The target was an HD/PDEase domain-containing protein from a marine sediment metagenome. Its site combined helices and loops, presenting an acidic patch, several basic side chains and stretches of accessible backbone.

Target sequence: MIQVDRARALAQIAHAGQKYGKEDYFEAHVSEVARRVEKATKHVYGSDHVIVAYLHDIVEDTAVTLDHLVDFGFGPEIVKSVDALTRRTGEEYFDYIERVKADDRFAPFVKYCDLEANINRNTKPSLIERNKKALDILHHAMTW

Starting binder, a 112-residue nanobody: EVQLVESGGGLVQAGGSLRLSCVASGIEVSGNTIAWYRQPPGNERDWVATIKIRGLEYADSVKGRFTVSRDNAKNTLYLQMNSLEPEDTATYYCWDRKNDIWGQGTLVTVSS

Predicted starting complex, target first:
């Protein structure tokens, strides 16, 4: 289906022109996170984790809003998890991670894959350390 | 290596204007989300404004007075500050959210 294709297409358009280093952000990051999530979930869960993976930065980084996602026809649990993944202005990083952890659907696992993808590309030691601490917090939540 | 260097700070009278610059290297400002923060003397950093690839956001305290813009050819982000008040006195920083890189800051002092 179709919902995954719609999420991918929307994310590709919304992130157009965004960069991750010298690379295209959608291709190098958003798609990579979705691939990691799909690999881990394809025989256990439906496609909703993959949908959220494609959409995980869309509200934070682009002009797309949560209301736009509703209007596009994404279900309430998908929209709720995208909201959880969207860091608020001025929110302390680990307060944000705890809020992601508290989502009882898709956000903790998608964020875990997001952090793994970022750590593979990070070069700044303090950012690597921050992201590893976030992984540890989320790993506990996921072993349930 | 990503670096951000702010400039343009200085002493200005209340009601005046100032334009700050944030010159980036190692990233393209056109393709990244970059934010302005400020740290008033003796206080924590406060968010000022964010420029996304498609969209701008401003703190309520600066709406209508401050404007963020880009010059992609110079790989530079600007903060135009108008109608300055003594409460705008702070060290101003630009921040690359994805890489968690801060500039060293530029001091703005607004005298009454």
């Amino acid at each position: 289906m179709i919902q995954v294709d719609r999420a991918r297409a929307l994310a590709q358009i919304a992130h157009a022109g965004q960069k991750y280093g010298k690379e295209d952000y959608f291709e190098a990051h958003v798609s990579e996170v979705a691939r990691r999530v799909e690999k881990a979930t394809k025989h256990v869960y439906g496609s909703d984790h993959v949908i959220v993976a494609y959409l995980h930065d869309i509200v934070e980084d682009t002009a797309v809003t949560l209301d736009h996602l509703v209007d596009f026809g994404f279900g309430p649990e998908i929209v709720k998890s995208v909201d959880a993944l969207t860091r608020r202005t001025g929110e302390e990083y680990f307060d944000y991670i705890e809020r992601v952890k508290a989502d009882d659907r898709f956000a903790p696992f998608v964020k875990y894959c997001d952090l793994e993808a970022n750590i593979n590309r990070n070069t700044k030691p303090s950012l690597i350390e921050r992201n590893k601490k976030a992984l540890d917090i989320l790993h506990h939540a996921m072993t349930w | 290596e990503v670096q951000l260097v702010e400039s343009g700070g200085g002493l200005v009278q209340a009601g005046g204007s100032l334009r700050l610059s944030c010159v980036a290297s190692g990233i393209e400002v056109s393709g990244n989300t970059i934010a302005w923060y400020r740290q008033p003397p003796g206080n924590e950093r406060d968010w000022v404004a964010t420029i996304k690839i498609r969209g701008l956001e401003y703190a309520d305290s600066v709406k209508g007075r401050f404007t963020v813009s880009r010059d992609n050819a110079k790989n530079t982000l600007y903060l135009q500050m108008n109608s300055l008040e003594p409460e705008d006195t702070a060290t101003y920083y630009c921040w690359d959210r994805k890489n968690d890189i801060w500039g060293q800051g530029t001091l703005v002092t607004v005298s009454s």

Numbering ran sequentially along each chain, without an antibody scheme. All structures, and the binding effects inferred from them, were computed rather than measured.

At the start, the binder's CDR1 met target Lys19, while CDR2 lay against target Ala14, Gln18 and the stretch from Val59 to Ala63. CDR3 reached the target's Tyr25, Lys124 and acidic Asp57, Glu60 and Asp61, and framework Trp47 rested on target Thr89. Each step below changed the baseline, meaning the best design up to that point.

## Step 1: K52R

Built from the starting design, the K52R variant was predicted to be the weaker binder. In CDR2, Lys52 had hydrogen-bonded to the backbone of target Val59 and Glu60 and leaned against Asp61. Arginine kept the charge but gave no reliable pose, perhaps because its broad guanidinium group fitted poorly where a compact amine had sat. Lys52 stayed.

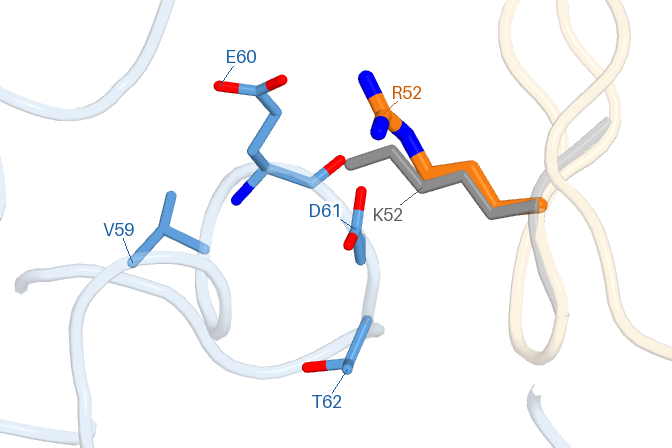
K52R laid onto the earlier pose, with the old side chain gray, the new one orange and target Val59, Glu60, Asp61 and Thr62 blue. Each close-up shows one of several predicted models, with close polar atoms joined by dashes; the text follows the consensus of the predictions, so the two can differ.

## Step 2: R97K

For R97K, the computed effect on binding was an increase. Lysine at this CDR3 position kept arginine's salt bridges to target Glu60 and Asp61, though not its packing against Glu60. Next door, binder Lys98 lost its salt bridges to target Asp57 and Asp61 and settled against Tyr20. This exchange did not clearly explain the gain. R97K entered the baseline.

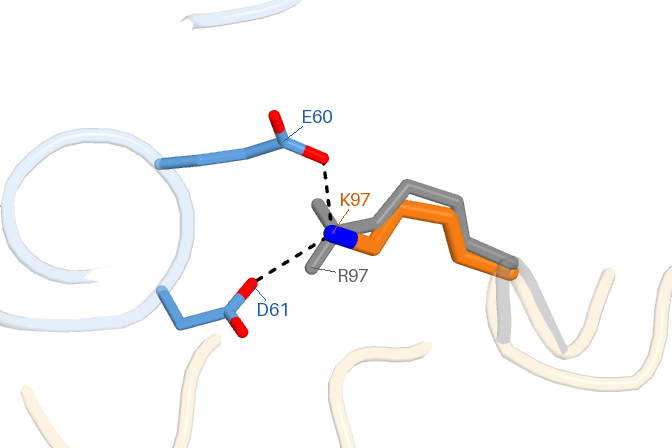
R97K beside target Glu60 and Asp61.

## Step 3: R54Y

Carrying R54Y, the binder was greatly impaired in predicted binding. Arg54 in CDR2 had hydrogen-bonded to the backbone of target Ala14 and Ala16, whereas the variant could not be placed with confidence. A rigid phenol probably could not replace a flexible side chain offering several donors to backbone carbonyls. The change was dropped.

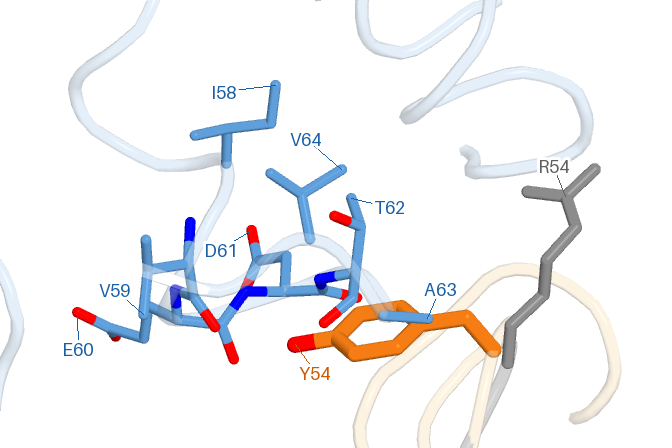
R54Y laid onto the earlier pose, with target Ile58 through Val64.

## Step 4: D100L

When D100L was introduced, modelled binding became much looser. Asp100 in CDR3 had made a backbone hydrogen bond with target Lys124, and leucine left the pose uncertain. That bond alone did not explain the loss, but a hydrophobic side chain plausibly suited the basic surroundings of target Lys124 and Arg130 poorly. Asp100 was retained.

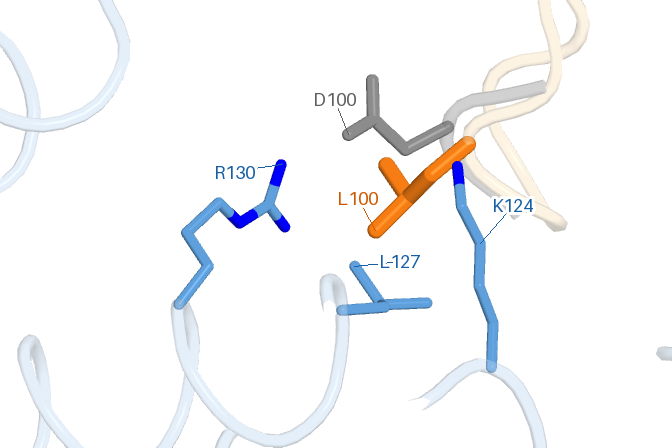
D100L laid onto the earlier pose, near target Lys124, Leu127 and Arg130.

## Step 5: I53V

The verdict on I53V was much poorer predicted binding. Ile53 in CDR2 had nestled against target His15 and Gln18, and with valine no dependable arrangement emerged. Valine is also branched and hydrophobic but has one carbon fewer, which suggested that the extra reach mattered here. The baseline kept isoleucine.

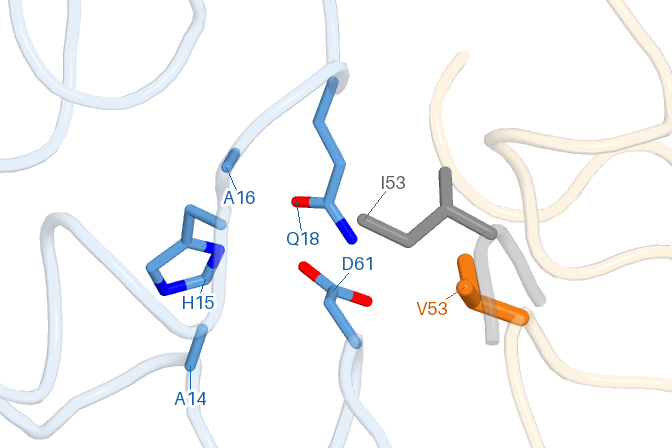
I53V with target Ala14, His15, Ala16, Gln18 and Asp61.

## Step 6: R54G

Made from the same baseline, the R54G variant was computed to be a far weaker binder. Glycine removed the side chain that had bonded to the backbone of target Ala14 and Ala16, and the binding geometry became uncertain. Since glycine adds no bulk, lost hydrogen bonds seemed a better explanation than crowding for both this result and that of tyrosine. Arg54 remained.

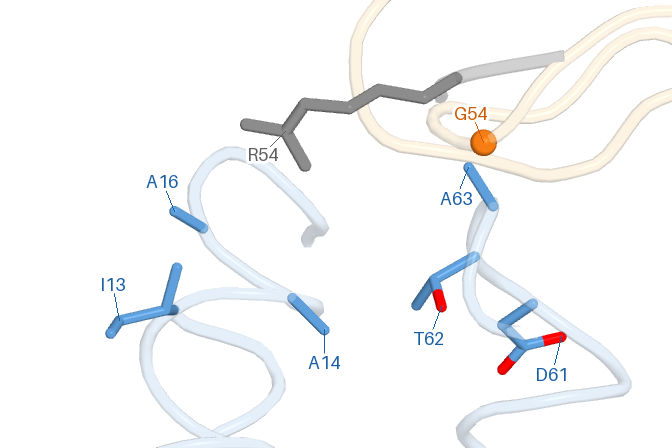
R54G laid onto the earlier pose, with target Ile13, Ala14, Ala16 and Asp61 through Ala63.

## Step 7: G55A

The predicted effect of G55A was a large increase in binding. Gly55 in CDR2 had made no lasting contact, whereas alanine packed against target Ala63. Binder Lys52 also gained packing with target Glu60, while binder Ile53 lost it with target His15. The added methyl group may have both filled a small gap and steadied the loop. G55A joined R97K in the baseline.

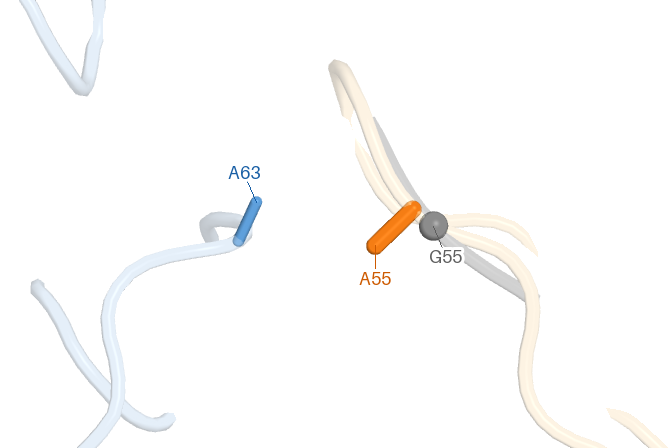
G55A beside target Ala63.

## Step 8: D100E

With D100E, the binder fell behind the baseline in predicted binding. In this baseline, binder Asp100 had a salt bridge to target Arg130 as well as its backbone hydrogen bond with Lys124. Glutamate kept both, packed against Arg130 and added a salt bridge to target Arg87. The richer contacts did not explain the decline, a warning against judging a design by its contacts alone. The change was discarded.

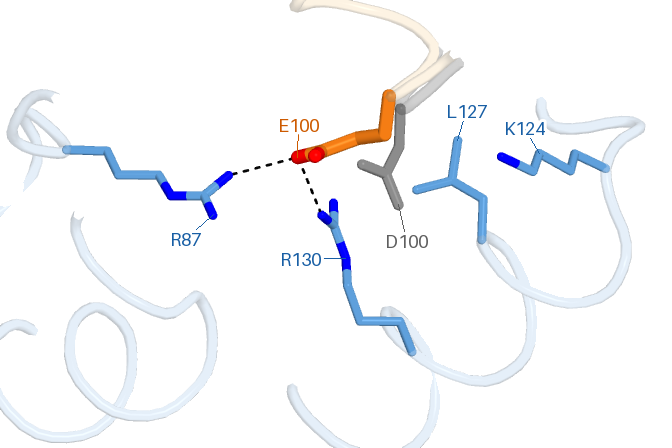
D100E among target Arg87, Lys124, Leu127 and Arg130.

## Step 9: R54F

Introducing R54F led to much looser computed binding. Binder Arg54 had been hydrogen-bonded to the backbone of target Ala16, and the variant had no trustworthy placement. A phenyl ring offers no comparable donor, so the result again pointed to a need for arginine's polar tip. The baseline stood.

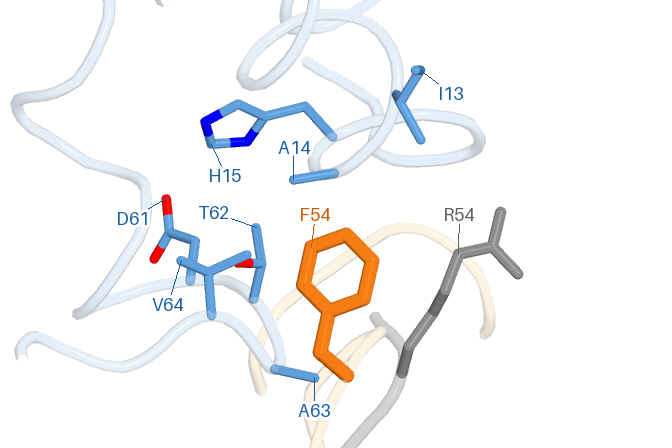
R54F laid onto the earlier pose, with target Ile13 through His15 and Asp61 through Val64.

## Step 10: N99E

On balance, N99E left predicted binding about the same. Asn99 in CDR3 had only grazed target Lys124 and Leu127, and glutamate merely brushed these and Tyr20. Binder Ile53 gained a main-chain hydrogen bond with target Asp61, while binder Lys52 lost its packing against target Thr62. Position 99 seemed too peripheral for the new charge to matter, and the change was not kept.

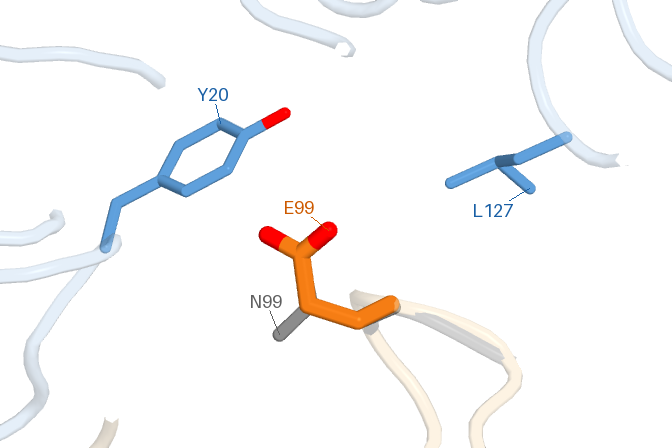
N99E near target Tyr20 and Leu127.

## Step 11: K97R

The K97R variant, built from the baseline, was predicted to be neither clearly stronger nor weaker. Both residues packed against target Glu60 and formed salt bridges with Glu60 and Asp61. Binder Lys98 regained its bridges to target Asp57 and Asp61 and left Tyr20. Binder Tyr37 bonded to the backbone of target Gly90, and binder Lys52 lost its packing with target Thr62.

Reversing step 2 thus cost little once Ala55 was present, suggesting that lysine's advantage depended on context. Lys97 stayed.

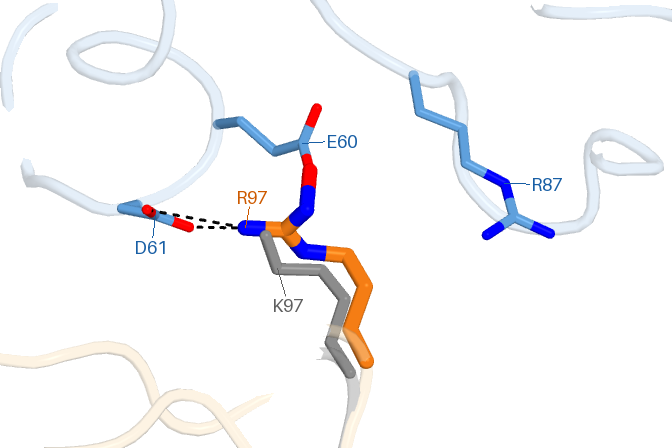
K97R with target Glu60, Asp61 and Arg87.

## Step 12: G31L

For G31L, the modelled effect on binding was a large decrease. Gly31 in CDR1 had formed a main-chain hydrogen bond with target Lys19, but the leucine variant found no convincing pose. Such a close approach of backbones may have left no room for a bulky side chain, or required a conformation that glycine adopts more easily. Gly31 was kept.

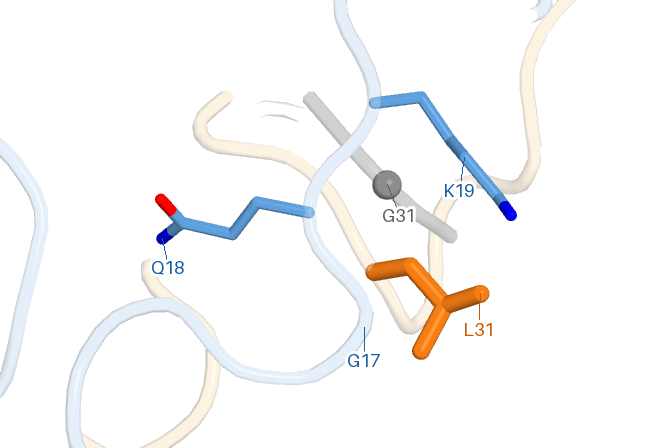
G31L beside target Gly17, Gln18 and Lys19.

## Step 13: N32Y

Carrying N32Y, the binder improved on the baseline in predicted binding. Asn32 in CDR1 had scarcely reached target Lys19. Tyrosine lay against that lysine and hydrogen-bonded to the backbone of target Gly21, although binder Lys52 lost its packing with target Thr62. The gain plausibly came from tyrosine's dual character, with a ring to cover lysine's hydrocarbon stem and a hydroxyl to reach the backbone. N32Y was carried forward.

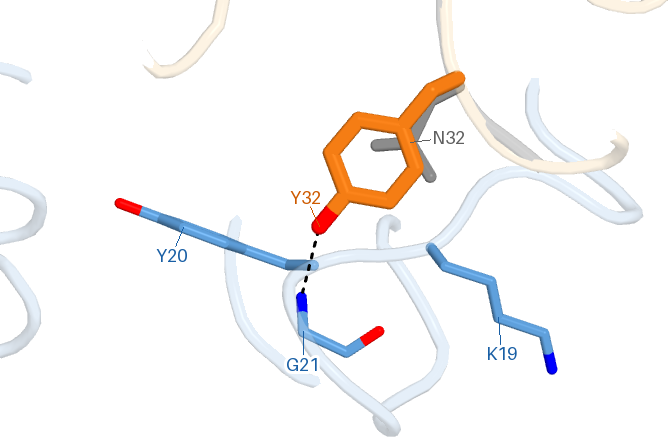
N32Y with target Lys19, Tyr20 and Gly21.

## Step 14: T33V

Once T33V was introduced, computed binding became tighter. Thr33 in CDR1 had made only glancing contact with target Asp61, whereas valine, with a methyl in place of the hydroxyl, packed against it. Binder Tyr37 bonded to the backbone of target Gly90, and binder Ile53 gained packing with target Thr62 and a main-chain bond with Asp61. Binder Lys52 lost its bond to the backbone of target Glu60.

The new hydrogen bonds had each appeared without benefit in step 10 or 11, so closer packing seemed the likelier cause. T33V entered the baseline.

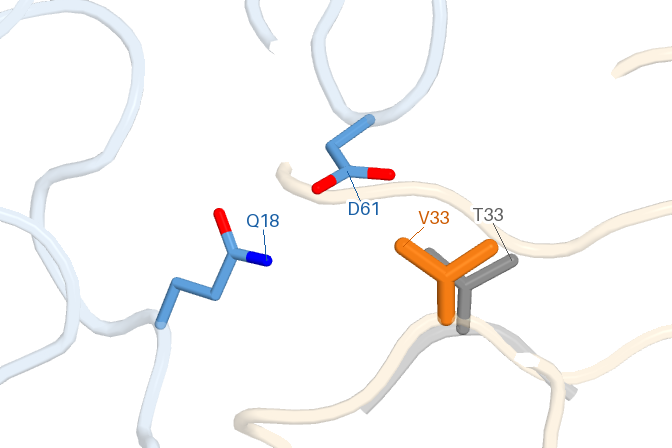
T33V near target Gln18 and Asp61.

## Step 15: R54V

The result for R54V was far poorer predicted binding. Binder Arg54 had hydrogen-bonded to the backbone of target Ile13, Ala14 and Ala16 and rested against Ala16. Valine only skimmed target Ala63, and neighbouring binder Ile53 lost its packing with target Thr62 and its main-chain bond with Ala63. Arginine therefore appeared to help hold the adjoining loop in place, and it was retained.

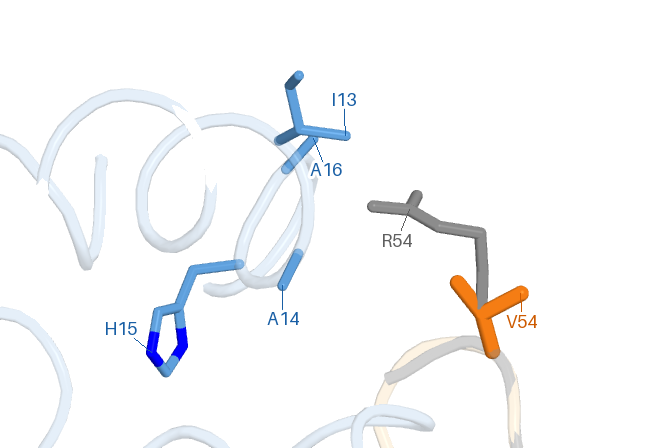
R54V with target Ile13 through Ala16.

## The final design

The best design carried N32Y/T33V/G55A/R97K. It was predicted to bind far better than the start, with a confidently modelled interface.

Final sequence: EVQLVESGGGLVQAGGSLRLSCVASGIEVSGYVIAWYRQPPGNERDWVATIKIRALEYADSVKGRFTVSRDNAKNTLYLQMNSLEPEDTATYYCWDKKNDIWGQGTLVTVSS

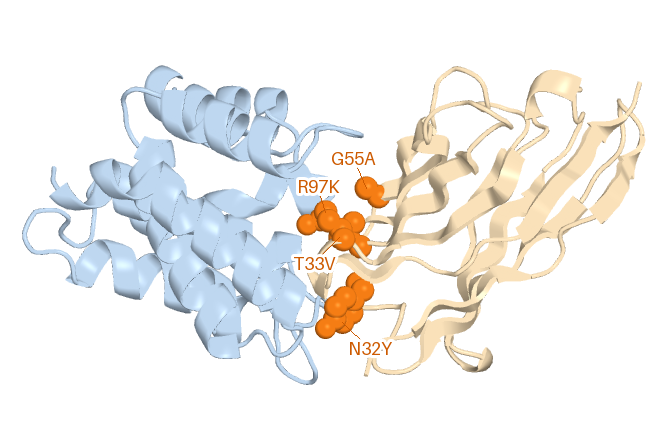
The whole final complex, with the target pale blue, the binder pale orange and the side chains changed by N32Y/T33V/G55A/R97K as orange spheres.

## What the predictions favored

In CDR2, the predictions favored close complementarity to the target's backbone: Lys52 bonding to target Val59, Ile53 fitting against Gln18 and Thr62, Arg54 reaching Ile13, Ala14 and Ala16, and a small Ala55 against Ala63. In CDR1, they favored Gly31 beside target Lys19, an aromatic Tyr32 spanning Lys19 and Gly21, and a compact, nonpolar Val33 against Asp61.

CDR3 was served by a positive residue at 97, lysine or in the later context arginine, facing target Glu60 and Asp61, and by the short, acidic Asp100 near target Lys124. Binder Tyr37, Trp47, Lys98 and Ile101 also made contacts, but their side chains were never varied.

The predictions argued most strongly against replacing Arg54 with aromatic or small residues, shortening Ile53, or placing leucine at 31 or 100. They also disfavored longer side chains at 52 and 100, even when the charge was preserved.